Editing a nanobody against a DUF2794 domain-containing protein

The target was a DUF2794 domain-containing protein from Alphaproteobacteria, possibly a single domain of it: MTEQPSSNFFNVKIRSQNRLAAVFPVQFSRRELNDILSIYGTGVINGEWRDYAIDHLGDRAIFSIFRRSSEVPLYRVEKHPALEKRQGLYSVITATGLILKRGHELKNVLKVFDKRKFRVVE

The starting binder was a nanobody (VHH): DVQLVESGGGVVQPGGSLRLSCVASGYTFDFLEIGWYRQAPGKEREKVAHILGKSIIGYADSAKGRFTISRDESKNTVYLQMNSLRPEDTAAYYCRAIGWEGLPSYWGQGTLVTVSS

The predicted pose of the binder on its target:
């Protein structure tokens, strides 16, 4: 599988809502991406994670973490605004769809990855 | 608008070294990802190395141990130090930058590296 910078981003250009249908994609902010990349870097350093993808969709933004680009993502970090006032804006989801952690603050949700330190020691 | 200009390519013998430079003009040198790709004749373009955010560095297996990516923010420049070059490293080398707001953002025009005796 080539490591081409294929767009895992939404390529749909959505025009203004005024007279035409428009969907403004959900995006991670720079602060959010910095927080995610900080955690991602630990997985890269220890050799567990090799690739990532970012998708900005109509209803959510997804940062996908891969062991190898030819496989399903090991984890997805999602920002889902419709859930902000309910279960929380952010979640970490496994390849099987299991939600490992959900909450209102990204740094807290990302702490689910801190347990990897103990697993790596084994 | 950001423009990326690569330089430092050339012809070297096997075992030799080259340092590629990619200068970003325009706004500040502040990207989600900046890195190097290469394309050998008849082959698909492939990633060689990248820097994510400020300091997260990754290498393709073919480059690991021989190539070093680095940057100098004061010069808006990213480098690829290539050591122990082999004939299979012969390719056009491209710099790529991905902005914080979306992908893909920018590609350079490329610099040619030829490794032959």
């Amino acid at each position: 599988m080539t490591e081409q910078p294929s767009s895992n981003f939404f390529n749909v250009k959505i025009r203004s809502q005024n007279r035409l249908a428009a969907v403004f994609p959900v995006q991670f902010s720079r602060r959010e991406l910095n927080d995610i990349l900080s955690i991602y870097g630990t997985g890269v350093i220890n050799g567990e994670w090799r690739d990532y993808a970012i998708d900005h969709l109509g209803d959510r933004a997804i940062f996908s973490i891969f062991r190898r680009s030819s496989e399903v993502p090991l984890y997805r970090v999602e920002k889902h605004p419709a859930l902000e006032k309910r279960q929380g804006l952010y979640s970490v989801i496994t390849a099987t769809g299991l939600i490992l952690k959900r909450g209102h603050e990204l740094k807290n949700v990302l702490k689910v990855f801190d347990k990897r330190k103990f697993r790596v020691v084994e | 608008d950001v423009q990326l200009v690569e330089s430092g390519g050339g012809v070297v013998q096997p075992g030799g070294s080259l340092r590629l430079s990619c200068v970003a003009s325009g706004y500040t040198f502040d990207f989600l990802e900046i890195g190097w790709y290469r394309q050998a004749p008849g082959k698909e373009r492939e990633k060689v190395a990248h820097i994510l955010g400020k300091s997260i560095i990754g290498y393709a297996d073919s480059a690991k141990g021989r190539f070093t990516i680095s940057r100098d923010e004061s010069k808006n420049t990213v480098y690829l130090q290539m050591n122990s070059l082999r004939p299979e490293d012969t390719a056009a080398y491209y710099c790529r930058a991905i902005g914080w707001e979306g992908l893909p953002s920018y590609w350079g025009q490329g610099t040619l590296v030829t490794v032959s005796s």

Residues are numbered sequentially along each chain, not by an antibody scheme. The site had a helical part, formed by the target's Arg30, Leu33, Asn34, Leu37, Tyr40, Gly41 and Val44. Strands contributed Arg50, Asp51, Tyr52, Ile54 and His56, and loops supplied Met1, Glu3, Gln4, Gln27 and Arg68. The site thus mixed hydrophobic and aromatic side chains with charged and polar ones.

All structures and binding effects described here were computed, and none was measured. Each variant was made from the best design so far and compared with it, beginning with the starting nanobody, which could not be placed on the target with confidence.

Variant 1. Glu33Asp, in the binder's CDR1, was predicted to be deleterious. The edit kept the negative charge but shortened its reach by one methylene group. Neither design had a reliable position on the target, so no particular contact could account for the difference. The starting sequence was kept.

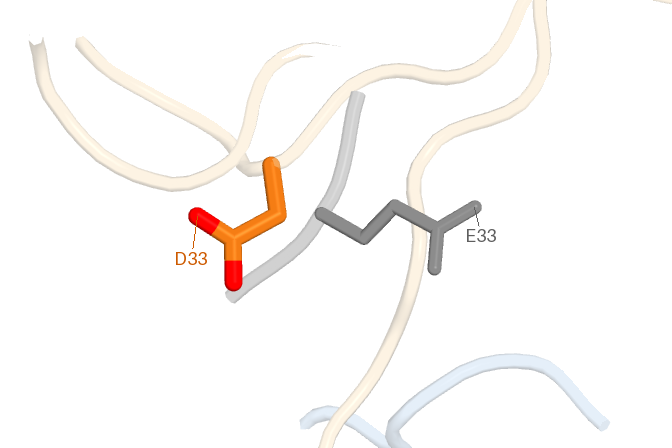
Glu33Asp, with the old binder laid onto the new pose and no target residue near enough to draw; close-ups show the old side chain in gray, the new one in orange and target residues in blue. These views use one predicted model apiece and draw its polar contacts as dashes; the text goes by what most predictions agree on, which may be fewer bonds.

Variant 2. With Glu33Arg, predicted affinity fell. This edit reversed the charge at the same CDR1 position and lengthened the side chain. The binding mode remained uncertain, leaving no structural explanation, and the binder kept Glu33.

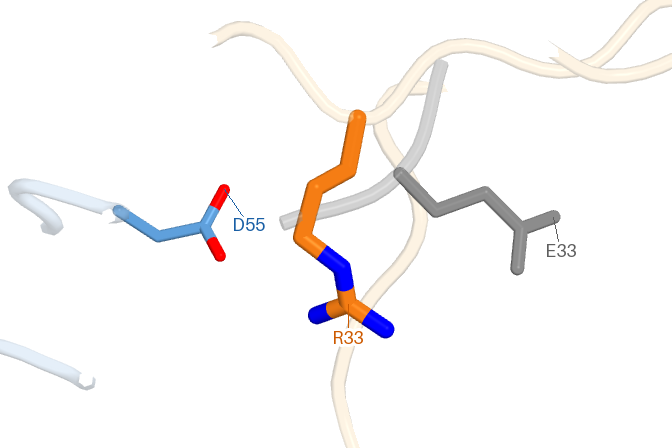
Glu33Arg near the target's Asp55, with the old binder laid onto the new pose.

Variant 3. Ile98Leu/Gly99Thr, in CDR3, brought a large predicted gain. The nanobody now had a credible placement, although neither new residue touched the target consistently. Leucine moves the side-chain branch away from the backbone, while threonine allows far fewer backbone conformations than glycine. The pair may therefore have acted through the shape of the loop, but neither edit could be credited alone. This became the best design so far.

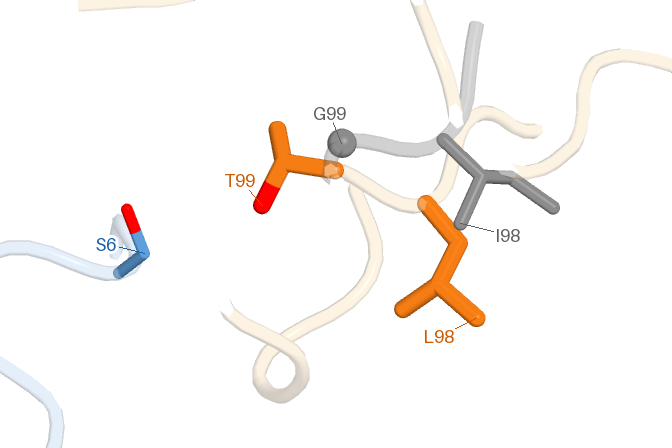
Ile98Leu/Gly99Thr, shown with the target's Ser6.

Variant 4. Ile57Leu, in CDR2, lowered predicted affinity sharply. The binder's Ile57 had only grazed the target's Val44, yet with leucine the complex could no longer be modelled confidently. So light a contact hardly explained so large a loss. Isoleucine branches at its beta carbon and suits an extended backbone, so it may have helped to shape this stretch of CDR2. It was retained.

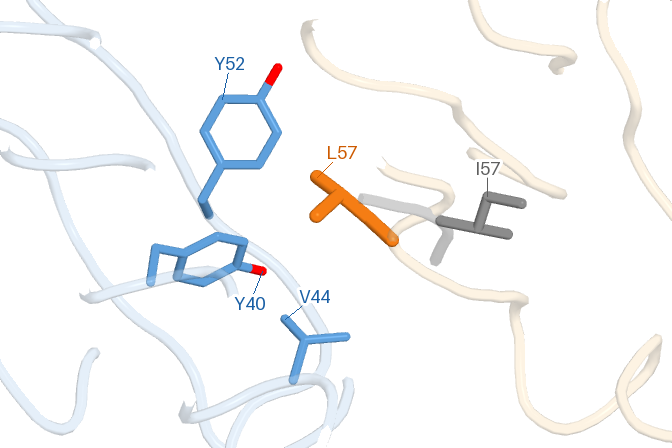
Ile57Leu beside the target's Tyr40, Val44 and Tyr52, with the variant laid onto the earlier design's pose.

Variant 5. Asp30Met/Glu101Asn, spanning CDR1 and CDR3, gave a large predicted loss. The binder's Asp30 had formed a salt bridge with the target's Arg30, whereas the uncharged methionine found no lasting partner. In CDR3, Glu101 had brushed the target's Gln27; as the binder shifted, Asn101 instead made a backbone hydrogen bond with the target's His56. Losing the salt bridge was a plausible cause, though the effects of the edits could not be separated. Neither was carried forward.

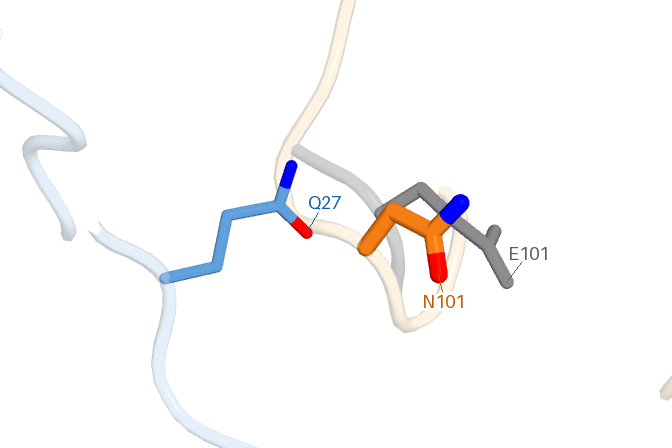
Glu101Asn and the target's Gln27, with the old binder laid onto the new pose.

Variant 6. Phe29Gly, in CDR1, raised predicted affinity. Neither the phenylalanine nor the glycine made a persistent contact with the target, so direct interactions did not explain the result. The binder did settle differently, and removing a bulky ring while freeing the backbone may have let CDR1 adopt a more suitable shape. Gly29 joined Leu98 and Thr99 in the best design so far.

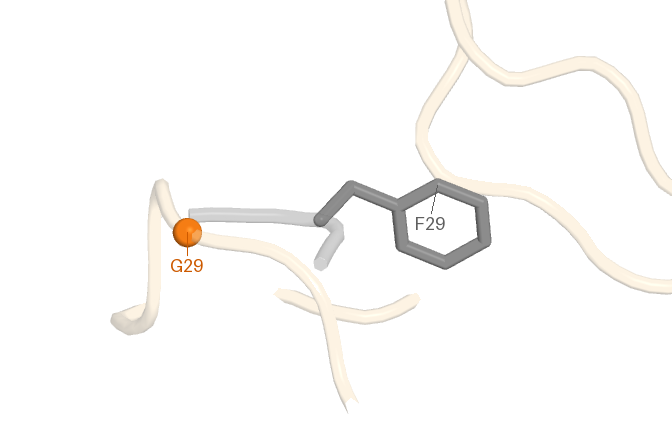
Phe29Gly, with the old binder laid onto the new pose and no target residue close enough to be drawn.

Variant 7. Gly53Tyr, in CDR2, was expected to hurt binding. The glycine had made only marginal contact with the target's Leu37, while the tyrosine packed against it and the binder moved. An aromatic ring against a leucine is ordinarily a good match, but here the extra packing may have come at the cost of the fit elsewhere. Gly53 stayed.

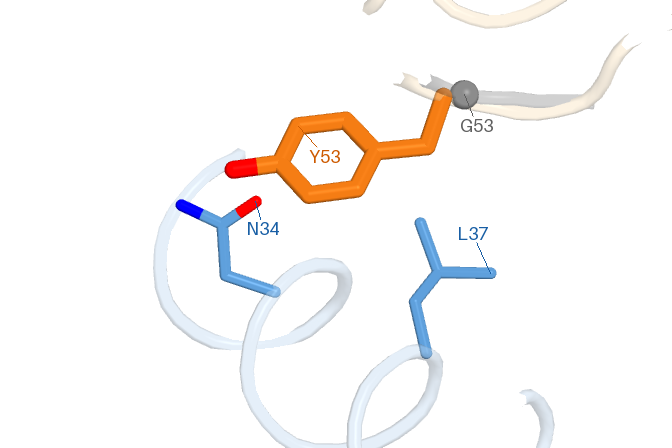
Gly53Tyr next to the target's Asn34 and Leu37.

Variant 8. For Ile56Leu, also in CDR2, predicted affinity was lower. The binder's Ile56 had nestled against the target's Leu37, Tyr40, Gly41 and Val44. In the shifted complex, leucine kept only the contact with Gly41. A glycine in a helix leaves a shallow hollow among its larger neighbors, and isoleucine apparently fitted this one better than its equally hydrophobic isomer. The edit was dropped.

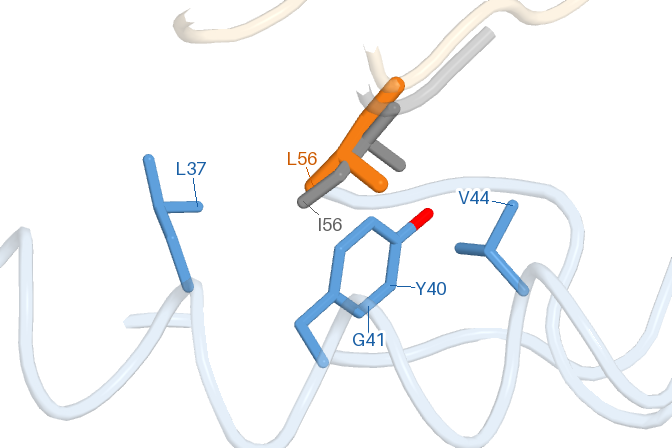
Ile56Leu against the target's Leu37, Tyr40, Gly41 and Val44.

Variant 9. Leu32Ile, in CDR1, was predicted to be strongly deleterious. The binder's Leu32 had lightly touched the target's Leu33, Leu37 and Ile54, whereas isoleucine packed on Leu33 alone. As the binder repositioned, its Glu33 gained packing against the target's Tyr52, but its Trp100 lost packing against the target's Asn34. Branching nearer the backbone may have disturbed the way CDR1 and CDR3 shared this surface. Leu32 was kept.

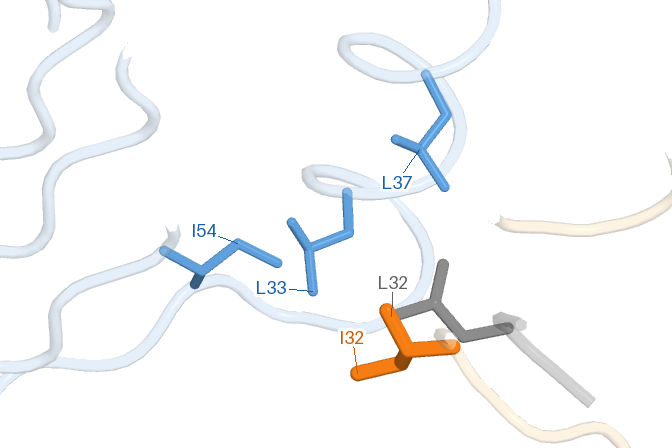
Leu32Ile with the target's Leu33, Leu37 and Ile54.

Variant 10. Arg96Gly, at the base of CDR3, caused a steep fall in predicted affinity. The arginine had skimmed the target's Pro5 and Ser7; glycine made no stable contact, and the binding position changed. Those faint contacts seemed too little to explain the size of the loss. Removing the side chain and loosening the backbone may also have deprived CDR3 of support. The best design so far was unchanged.

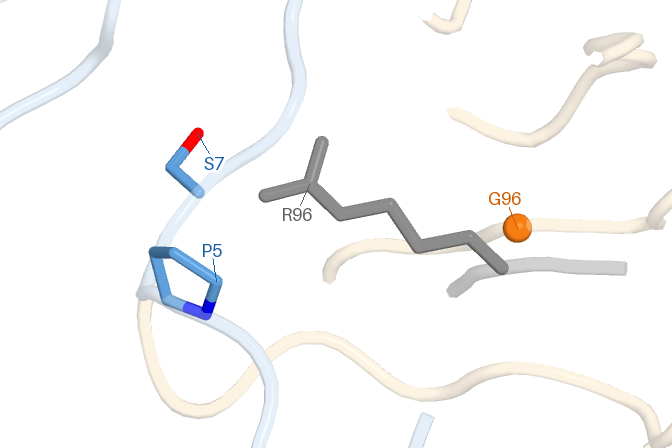
Arg96Gly near the target's Pro5 and Ser7.

Variant 11. Ile57Asp, in CDR2, produced a large predicted loss. A short, charged side chain replaced the hydrophobic one that had grazed the target's Val44, and no reliable binding mode remained. Charge could not be the general explanation at this position, because uncharged leucine had also fared badly. Together, the variants suggested a need for isoleucine's particular shape, and Ile57 remained.

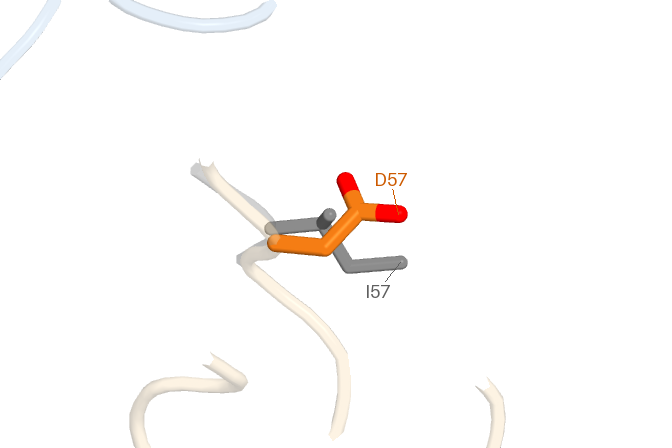
Ile57Asp, with the variant laid onto the earlier design's pose and no target residue within drawing range.

Variant 12. Predicted affinity fell with Arg96Leu, in CDR3. Leucine did not maintain the arginine's light contacts with the target's Pro5 and Ser7. The binder shifted, and its framework residue Asp61 gained a salt bridge with the target's Arg68, without a net benefit. The loss was milder than with glycine, suggesting that bulk at position 96 replaced part of what arginine provided. The edit was not kept.

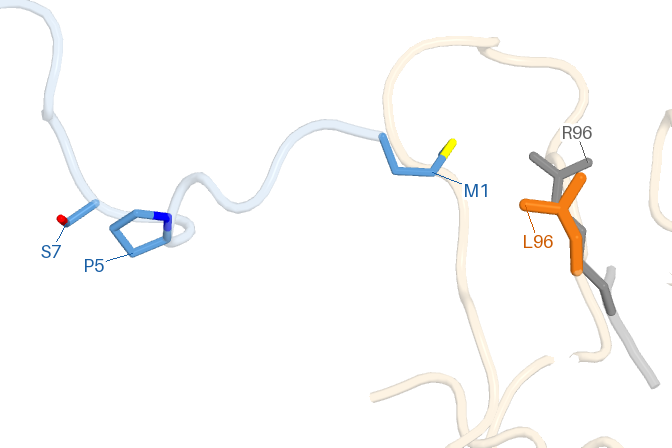
Arg96Leu with the target's Met1, Pro5 and Ser7.

Variant 13. Leu52Ser/Ile56Phe, both in CDR2, was expected to hurt binding severely. The binder's Leu52 had packed against the target's Leu37, Tyr40 and Tyr52, while its Ile56 covered the adjoining patch around the target's Gly41. After the edits, the nanobody could not be placed with confidence. Serine removed hydrophobic surface and phenylalanine demanded more room, so either or both could have spoiled the fit. Both were discarded.

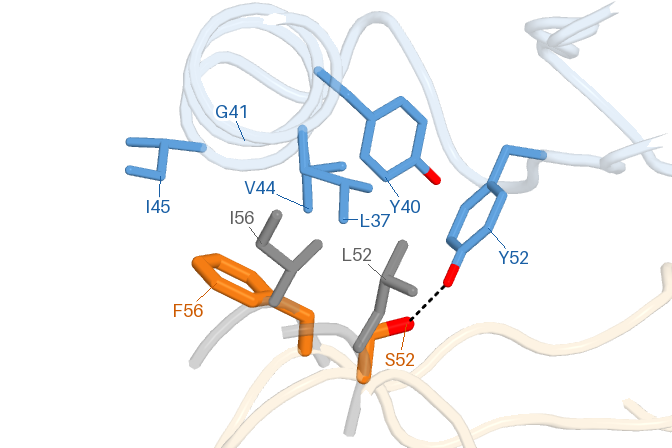
Leu52Ser/Ile56Phe with the target's Leu37, Tyr40, Gly41, Val44, Ile45 and Tyr52.

Variant 14. Gly53Ser, in CDR2, led to lower predicted affinity. Like glycine, serine made only glancing contact with the target's Leu37, but the binder's position changed. Since both a small side chain and a large one had been unfavorable here, the loop may have needed glycine's backbone freedom or its lack of any side chain. Gly53 was again retained.

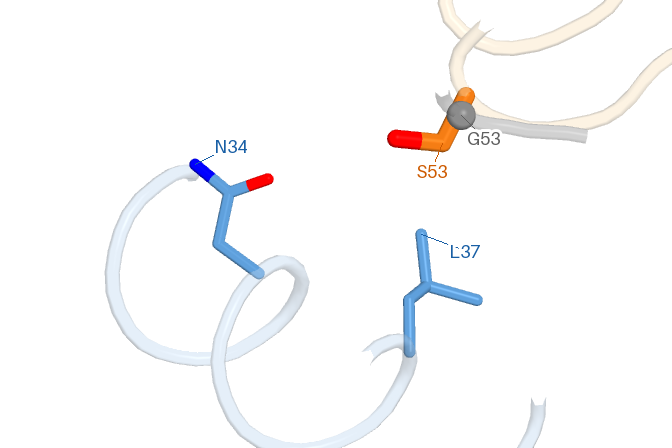
Gly53Ser beside the target's Asn34 and Leu37.

Variant 15. Leu52Val/Arg96Lys, in CDR2 and CDR3, resulted in a predicted loss. In the shifted complex, the shorter valine still packed against the target's Leu37 and Tyr52 but no longer against Tyr40. Lysine preserved the positive charge at binder position 96 without preserving the contacts with the target's Pro5 and Ser7. Each conservative edit thus gave something up, and their shares of the loss were unknown. Neither was adopted.

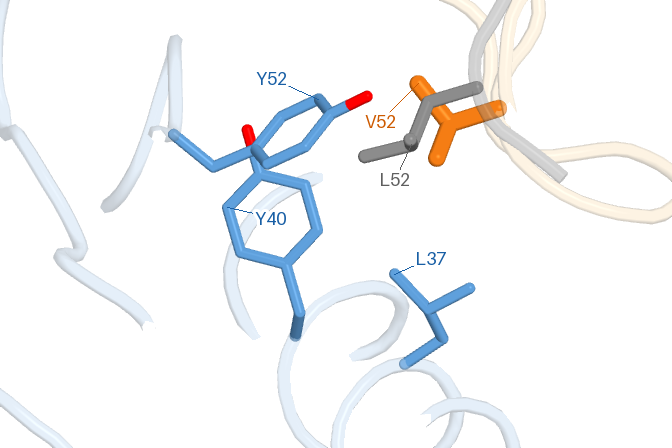
Leu52Val with the target's Leu37, Tyr40 and Tyr52.

Variant 16. With Glu33Tyr, in CDR1, predicted affinity dropped steeply. In the best design so far, the binder's Glu33 made a hydrogen bond with the target's Tyr52; with tyrosine in its place, the binding mode became uncertain. A carboxylate is a good acceptor for a tyrosine hydroxyl, and glutamate's length and charge may both have mattered. That reading fitted the losses with aspartate and arginine, although those had been tried before any placement was reliable. Glu33 stayed.

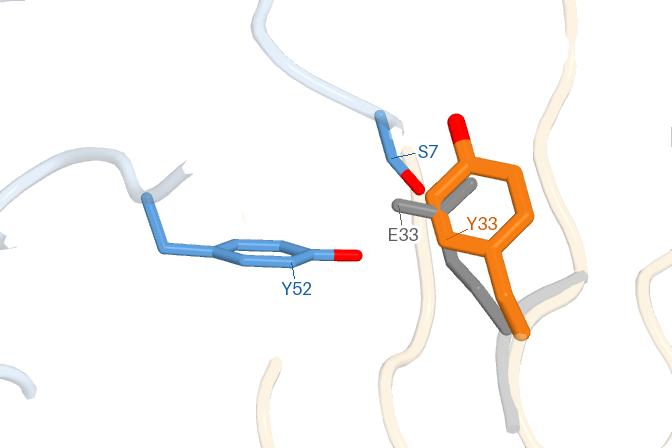
Glu33Tyr near the target's Ser7 and Tyr52, with the variant laid onto the earlier design's pose.

Variant 17. Pro104Ile, in CDR3, was predicted to be beneficial. The proline had made no consistent contact, and isoleucine only brushed the target's Gln4. More happened nearby as the binder shifted: its Leu103 gained packing against the target's Ile54 and His56, and its Glu33 against the target's Tyr52. Releasing proline's backbone constraint may have allowed the neighboring leucine to reach the strand surface. The edit was kept.

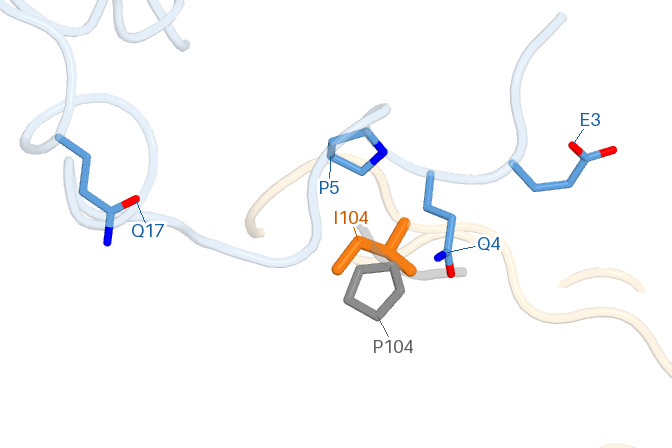
Pro104Ile with the target's Glu3, Gln4, Pro5 and Gln17.

Variant 17 was the best design overall, carrying Phe29Gly/Ile98Leu/Gly99Thr/Pro104Ile. Its interface was modelled with confidence, and its predicted affinity was far higher than that of the starting nanobody.

Its sequence was: DVQLVESGGGVVQPGGSLRLSCVASGYTGDFLEIGWYRQAPGKEREKVAHILGKSIIGYADSAKGRFTISRDESKNTVYLQMNSLRPEDTAAYYCRALTWEGLISYWGQGTLVTVSS

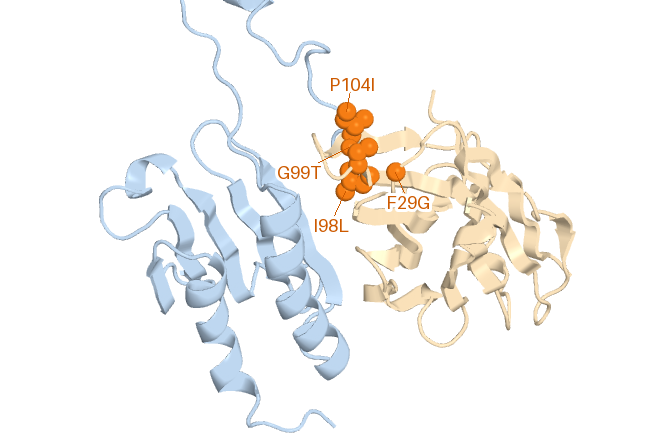
The whole final complex, with the target in pale blue, the binder in pale orange and the side chains that differ from the start as orange spheres.

For this target, the predictions favored closely fitted hydrophobic side chains over the helical surface and adjoining strands. The binder's Leu52 covered the target's Leu37, Tyr40 and Tyr52, and its Ile56 fitted against the target's Leu37, Tyr40, Gly41 and Val44. From CDR3, Trp100 lay against the target's Arg30, Leu33, Asn34 and Leu37, and Leu103 against the target's Ile54 and His56, though neither binder position was varied.

Acidic side chains supplied key polar contacts: the binder's Asp30 paired with the target's Arg30, and its Glu33 hydrogen-bonded to the target's Tyr52, against which the binder's His50 also packed. Among other unedited positions, the binder's Lys47 paired with the target's Asp51, its Asp61 with the target's Arg50 and Arg68, and its Ser105 and Trp107 met the target's Glu3. The binder's Lys64 sat close to the target's Arg50, a possible repulsion that went untested.

The predictions also favored keeping Leu32, Gly53, Ile57 and Arg96 in the binder despite their light contacts. They argued against exchanging leucine and isoleucine at positions 32, 56 or 57, adding a side chain at 53, or replacing Glu33. The predicted gains came from Gly29, the Leu98/Thr99 pair and Ile104, which had little or no contact with the target and probably helped the loops present the residues that did.